An arginine juts from a helix of this target, offering a nanobody both a positive tip to pair with and a long hydrocarbon stem to lean on. It belongs to a PRD domain-containing protein from Paraclostridium, shown here as what may be a single domain. Every structure and binding outcome I describe came from computer prediction, not from measurement.

The target sequence: MDIRLATLHQAGIIDKQTLLYLRNIVIKLKGIGIEENSDDMQRMITHFAMAISRQQKCEVAYEMEDFLYEEVKKDKYYKESLRLWEDIQIDIPIEFSENEKKFMILHLCTLINNK

The starting nanobody: EVQLVESGGGLVRAGGSLRLSCAASLRTSDIFIDAMGWFRQDPGKEREFVAAILTFRNITSYPDSVKGRFTISKDNARNAVYLQMNNLKPEDTAVYYCAVALILSRTPEKYAYWGQGTQVTVSS

Predicted complex (target, then binder):
Amino acid sequence: MDIRLATLHQAGIIDKQTLLYLRNIVIKLKGIGIEENSDDMQRMITHFAMAISRQQKCEVAYEMEDFLYEEVKKDKYYKESLRLWEDIQIDIPIEFSENEKKFMILHLCTLINNK
Amino acid sequence: EVQLVESGGGLVRAGGSLRLSCAASLRTSDIFIDAMGWFRQDPGKEREFVAAILTFRNITSYPDSVKGRFTISKDNARNAVYLQMNNLKPEDTAVYYCAVALILSRTPEKYAYWGQGTQVTVSS
């Protein structure tokens, strides 16, 4: 995990503040029992890094279609994922769009389901 | 880069069943394919959404025209998806295409890589 974050920083995709923030998020998620080196964690962290970069550049992602988010809301860990997002986003100086939040909730649900 | 190979098409009588297969070959291990889907096309028409699945979750989507008759499934070890088509009707006759995207979508424009297609013909 740390090598991927360092690579994104060296490539100029994320700044140093974002790198340090995401390293702390990985530590926090490991502390609640989520496997640090899983494919799901790599997928989430990469998406999170790119989402922060998009928000910093005022860029938009593809919109999540409503049918997908309706399935996410049916997940038994949906409310836990919302609480986890609120906890991890507290130190980000940039507010996420509702669309980017939906993608983050999908990834957090996936992590919690597979821990 | 992704190469997609469809198989399993053919001729079947109305009410019959077919199972389509699509195998994806990845050129690099760093690429995450988040969604795989099936579309179909009649000559002179736009591609129609048939089924899609999110590869890291068991979240699927179908249009009403095939819901209950068609089932998409995945085999992540083989980077493959399958389309089980039951109770086939003549209106299901089309070329069926496998496709991959970065996010689950019913919209063909969101799919970046496509197979060459396999013909399904349903006789009355």

Numbering runs sequentially along each chain, without an antibody scheme. That arginine was the target's Arg43, and the nanobody's CDR1 sat against it. CDR2 lay across the target's helices around Leu106 and Leu68, while CDR3 reached Glu65 and Phe67. Every swap was made in the nanobody, starting from the best design so far, which I call the parent.

We began with tyrosine in place of Arg57 and asparagine in place of Ser105. In CDR2, Arg57 had formed a salt bridge with the target's Asp75 and a hydrogen bond with its Thr110; in CDR3, Ser105 had hydrogen-bonded to Glu65. The pair was predicted to bind worse. Tyrosine still bonded to Asp75 but left Thr110, and asparagine only grazed Glu65, so either swap could have been responsible.

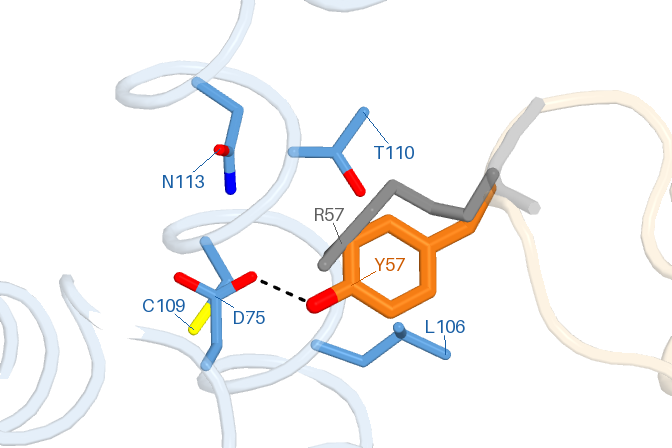
Tyrosine in place of Arg57 near Asp75 and Thr110, with the old side chain gray, the new one orange and target residues blue. Only one of the repeated predictions is pictured each time, with dashes for its possible hydrogen bonds; some don't hold up in repeat predictions, and the text doesn't count them.

Round two tried leucine in place of Phe56 and lysine in place of Arg106. The CDR2 phenylalanine had spanned the target's Arg43, Leu106, His107 and Thr110, while the CDR3 arginine touched Phe67 and made a backbone bond to Glu65. A large predicted loss followed. Leucine reached only Leu106 and His107, perhaps lacking the ring's breadth, and the backbone bond disappeared. So did the links from the nanobody's Asp34 to Arg43 and from Arg57 to Thr110.

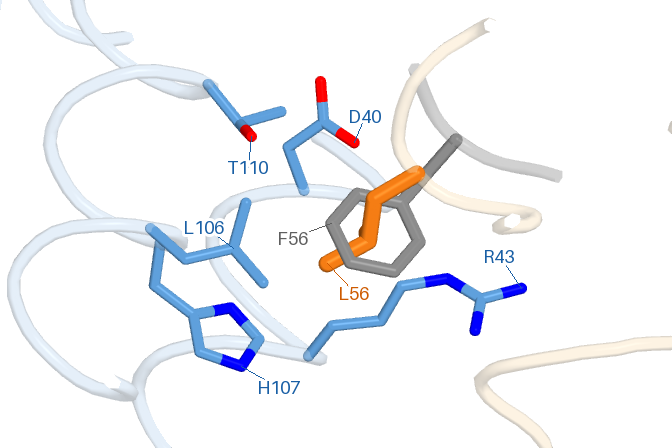
Leucine in place of Phe56, beside the target's Arg43, Leu106 and His107.

Next came methionine in place of Phe56, leucine in place of Ser61 and tyrosine in place of Leu104. Besides the ring's contacts, this involved CDR2's Ser61 and CDR3's Leu104, both against the target's Phe67, with Leu104 also on Leu68. The design badly underperformed in silico. It settled into no reliable pose, leaving no contacts to explain why.

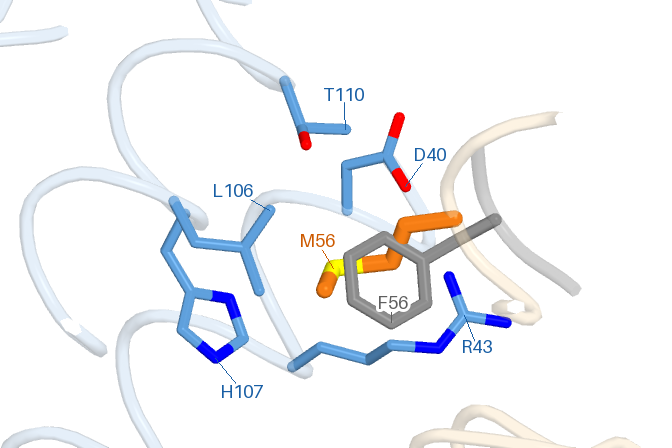
Methionine in place of Phe56, with the target's Arg43, Leu106 and Thr110.

Round four put tyrosine in place of Phe32, valine in place of Ser61 and glutamate in place of Leu104. Phe32, in CDR1, had rested on the target's Arg43, the others on Phe67. This was a predicted loss. Tyrosine added a hydrogen bond to Gln42 and valine kept Phe67, but glutamate lost Phe67 and barely reached Leu68. A charge probably suited that greasy patch poorly.

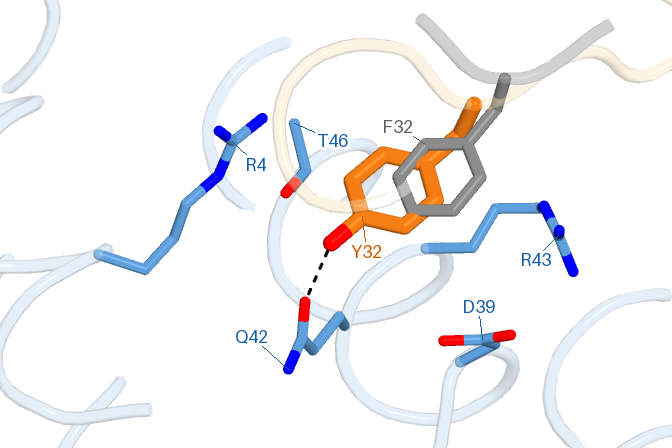
Tyrosine in place of Phe32, near the target's Gln42 and Arg43.

Then we had methionine in place of Arg57, glutamine in place of Leu102 and serine in place of Thr107. Arg57 had held the target's Asp75 and Thr110; in CDR3, Leu102 had no steady partner and Thr107 bonded to Glu65. Predicted binding was about unchanged, and the parent stayed. Methionine merely packed on Asp75 and serine just brushed Glu65, suggesting that neither the salt bridge nor those hydrogen bonds were indispensable.

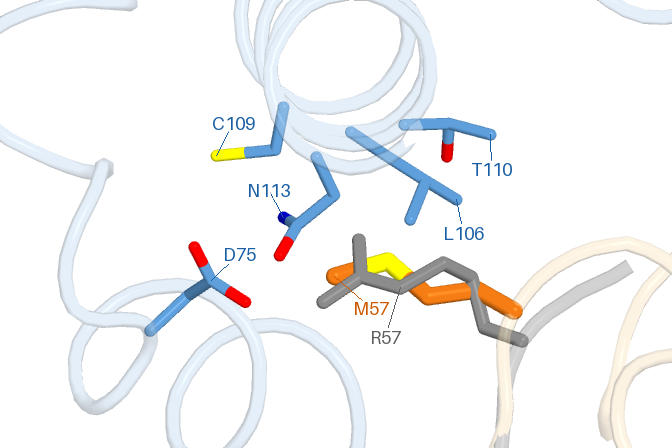
Methionine in place of Arg57, near the target's Asp75 and Thr110.

Round six combined isoleucine in place of Phe56, the ring across the target's Arg43 and Leu106, with serine in place of Thr107, Glu65's partner. It underperformed in silico. Isoleucine missed His107 and Thr110, and neighbouring Arg57 lost its hydrogen bond. Since the serine had just appeared in a neutral round, I suspect the missing ring.

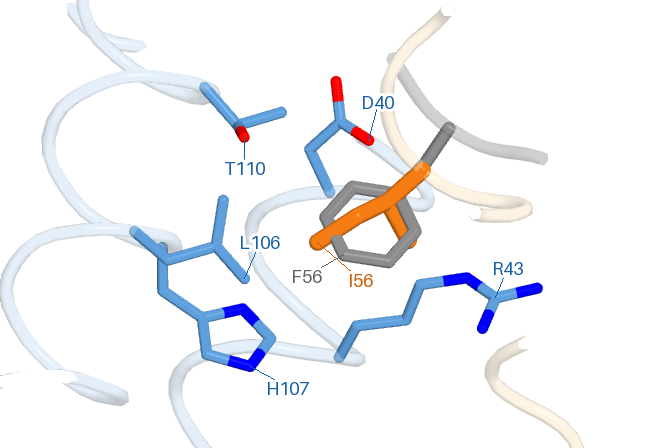
Isoleucine in place of Phe56, among the target's Arg43, Leu106, His107 and Thr110.

With proline in place of Arg57 and glycine in place of Ser105, round seven changed partners of the target's Asp75, Thr110 and Glu65. The design was predicted to bind far worse. No trustworthy pose emerged; proline restricts a backbone and glycine loosens it, so altered loop shapes are one possibility.

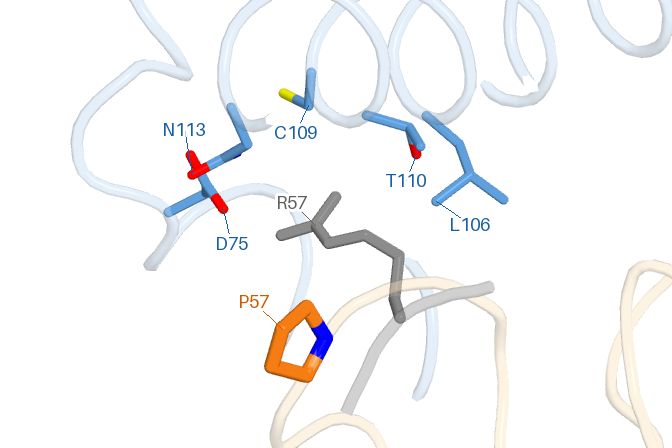
Proline in place of Arg57, with the target's Asp75 and Thr110.

Round eight brought leucine in place of Phe32, glutamine in place of Asp34 and alanine in place of Pro108. Phe32 had packed on the target's Arg43, Asp34 had salt-bridged to it, and Pro108 in CDR3 had no steady contact. This was a predicted gain, and the trio became the parent. Leucine lightly touched Thr46, glutamine approached His47 and His107, and the nanobody's Ile31 now lay on Arg43. CDR1 may have seated better, though such light contacts hardly explain the result.

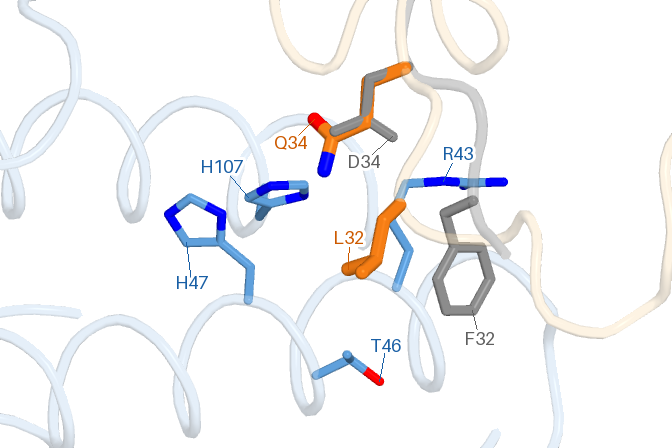
Leucine in place of Phe32 and glutamine in place of Asp34, near the target's Arg43, Thr46, His47 and His107, with the old binder overlaid on the new pose.

On this parent we tried methionine in place of Phe56, which still spanned the same target residues, and lysine in place of Arg106, which rested on Phe67. The predicted loss was large. Lysine kept Phe67, but methionine gave up Arg43 and Thr110, and Arg57's hydrogen bond went again. A flexible chain seemed a poor substitute for a flat ring.

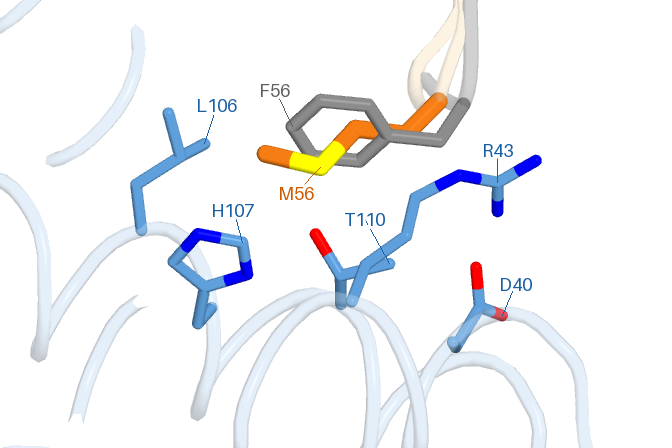
Methionine in place of Phe56, beside the target's Arg43, Leu106 and His107.

Round ten used glutamate in place of Phe56, isoleucine in place of Leu104 and alanine in place of Ser105. Along with the ring's patch, these positions had covered the target's Phe67, Leu68 and Glu65. It was predicted to bind much worse. Isoleucine kept its contacts, while alanine could not bond to Glu65. Glutamate salt-bridged to Arg43, but abandoned Leu106 and sat near the like-charged Asp40, probably a poor trade.

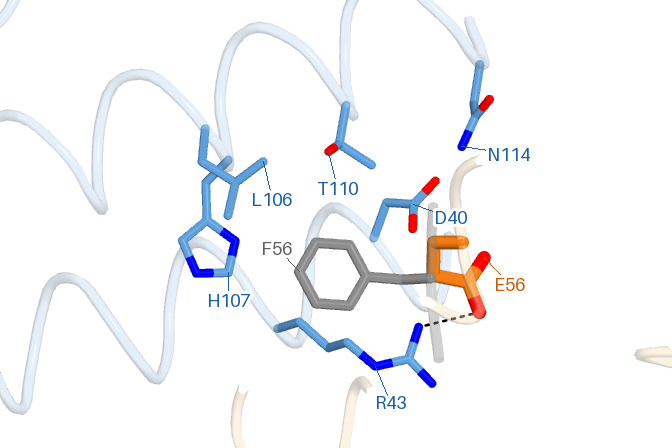
Glutamate in place of Phe56, near the target's Asp40 and Arg43.

Next were lysine in place of Arg57, valine in place of Ile103 and glutamate in place of Lys110. Arg57 had held the target's Asp75 and Thr110; in CDR3, Ile103 touched Tyr62 and Phe103, and Lys110 touched Tyr62. The design underperformed in silico. Both CDR3 positions kept their partners, and lysine retained only the salt bridge. Methionine had lost Thr110 without evident cost, so the new negative charge, on a loop facing Glu65, was also a suspect.

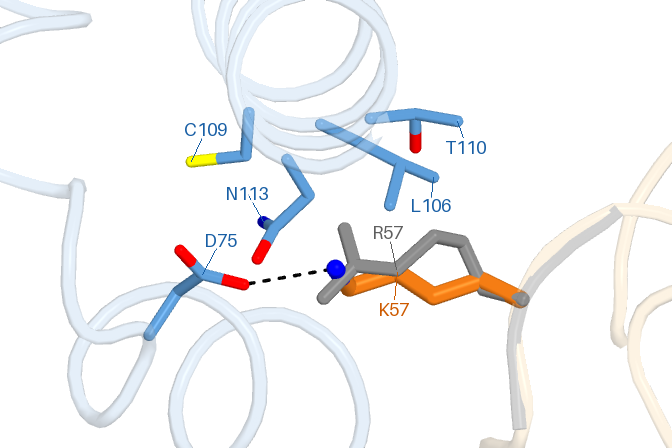
Lysine in place of Arg57, near the target's Asp75 and Thr110.

Round twelve placed proline in place of Ile31, serine in place of Leu54 and isoleucine in place of Arg106. These had packed on the target's Arg43, Leu106 and Phe67, respectively. The outcome was a large predicted loss. With all three CDRs altered and no dependable pose, I could not assign a cause.

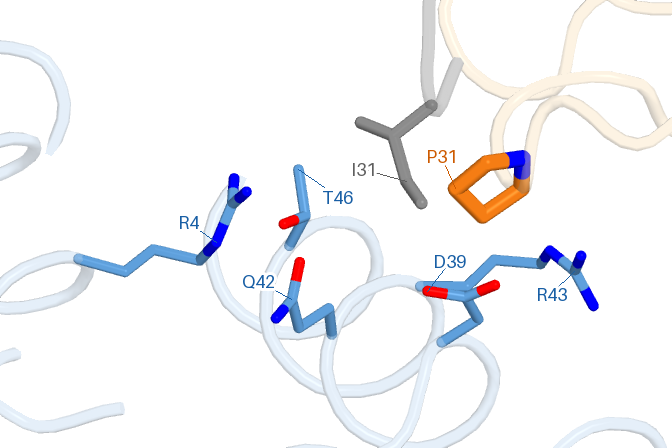
Proline in place of Ile31, with the target's Gln42, Arg43 and Thr46.

Then came aspartate in place of Ile31, valine in place of Phe56 and tryptophan in place of Ile59. Ile31 and Phe56 had shared the target's Arg43, and Ile59 in CDR2 lay on Leu68 and Glu71. This was predicted to bind far worse. Aspartate made a backbone bond to Arg43, and tryptophan spread to Val72, Asp75 and Leu106, but valine touched only Thr110. Extra bulk nearby apparently could not replace the ring.

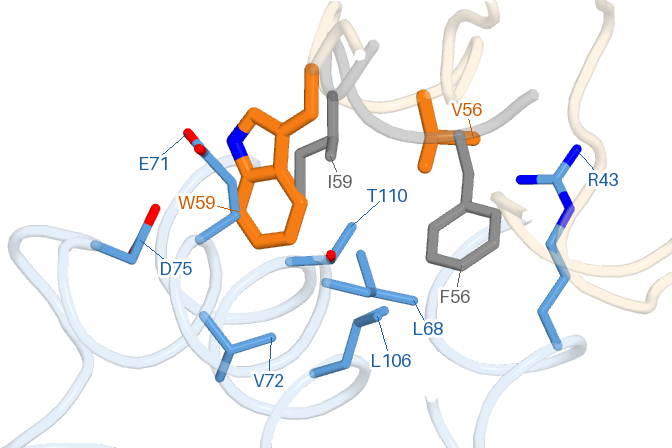
Tryptophan in place of Ile59 and valine in place of Phe56, with the target's Leu68, Glu71, Leu106 and Thr110.

Round fourteen paired aspartate in place of Ser61, on the target's Phe67, with valine in place of Ile103, on Tyr62 and Phe103. It outperformed the parent in silico, and both swaps carried forward. Each kept its partners, and some other CDR3 packing lapsed, but the nanobody's Gln34 now hydrogen-bonded to His47 and His107. A small shift in seating may have helped.

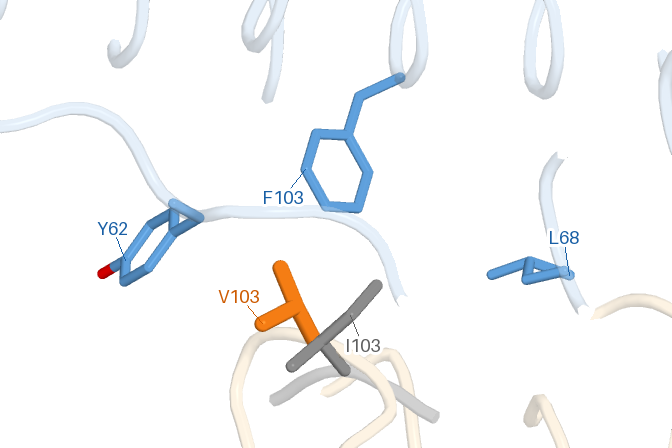
Valine in place of Ile103, beside the target's Tyr62 and Phe103.

Back in CDR1, we tried leucine in place of Ile31 and glutamate in place of Leu32. Ile31 now lay along the target's Gln42, Arg43 and Thr46, and Leu32 on Thr46. The result was a predicted loss. Glutamate found Met50 and a salt bridge to the target's Arg54, but leucine scarcely touched Thr46, and Gln34 lost His107. The new charge pair seemingly did not repay the lost fit.

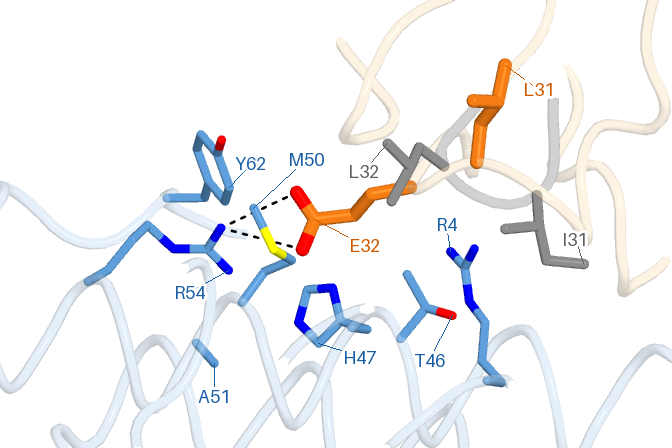
Leucine in place of Ile31 and glutamate in place of Leu32, near the target's Thr46, Met50 and Arg54.

Round sixteen took histidine in place of Arg106, serine in place of Thr107 and tryptophan in place of Tyr111, all in CDR3. Only Arg106 had a steady contact, a backbone bond to the target's Glu65. The design was predicted to bind better and became the parent. Histidine kept that bond and added side-chain bonding and packing with Glu65, while the nanobody's Leu54 gained Leu68. Histidine was the likeliest contributor, though never tested alone.

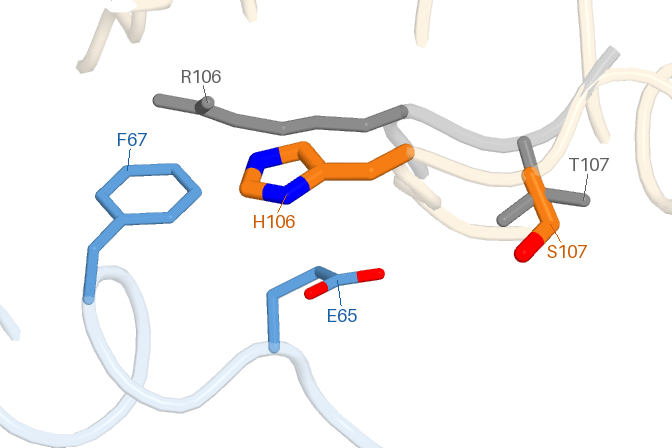
Histidine in place of Arg106 and serine in place of Thr107, near the target's Glu65 and Phe67.

Round seventeen had proline in place of Ser29, serine in place of Asp61 and glutamine in place of Leu102. Ser29 in CDR1 had no steady contact, Asp61 touched the target's Phe67, and Leu102 now touched Tyr62. The prediction held about level, so the parent stayed. Glutamine bonded to Tyr62 and serine kept Phe67, hinting that the aspartate was not essential.

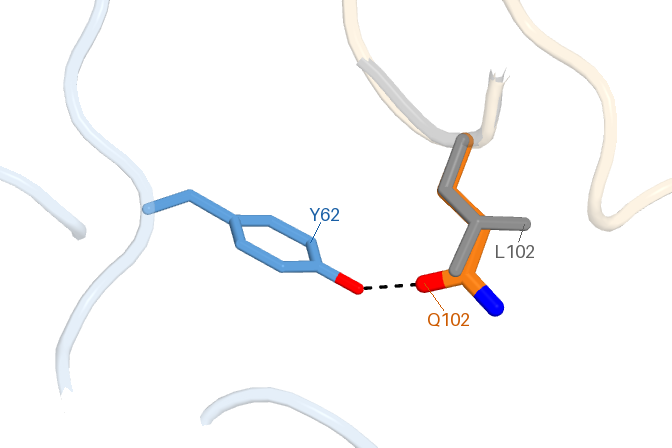
Glutamine in place of Leu102, beside the target's Tyr62.

The best design was therefore round sixteen's, carrying the swaps from rounds eight and fourteen too. It had a confidently modelled interface and was predicted to bind far better than the start.

Its sequence: EVQLVESGGGLVRAGGSLRLSCAASLRTSDILIQAMGWFRQDPGKEREFVAAILTFRNITDYPDSVKGRFTISKDNARNAVYLQMNNLKPEDTAVYYCAVALVLSHSAEKWAYWGQGTQVTVSS

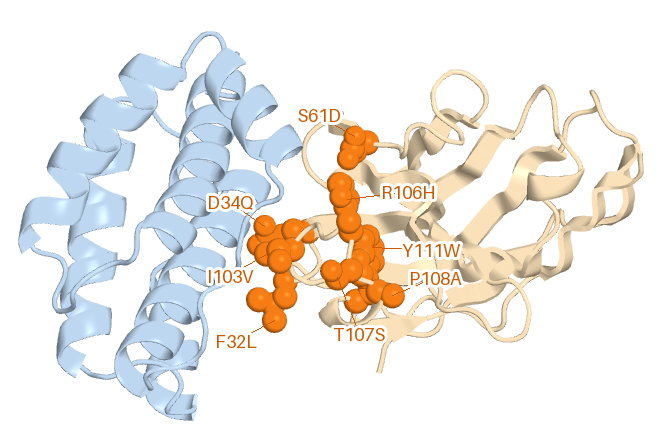
The final complex, with the target pale blue, the nanobody pale orange and side chains changed from the start as orange spheres.

So what did this target want? Above all, the predictions favored phenylalanine at nanobody position 56, spanning the target's Arg43, Leu106, His107 and Thr110. Every design with an aliphatic or acidic replacement lost ground, although each carried other swaps. Around it they favored hydrophobic side chains: Ile31 on Arg43, Leu32 on Thr46, Leu54 and Ile59 on Leu68, Val103 on Tyr62 and Phe103, and Leu104 on Phe67. The favored polar contacts were Gln34 to the target's two histidines and the nanobody's His106 to Glu65, with Arg57 on Asp75 retained but apparently replaceable by methionine. The predictions argued against acids at 32, 56 or 104, prolines at 31 or 57, and trading close packing for a salt bridge.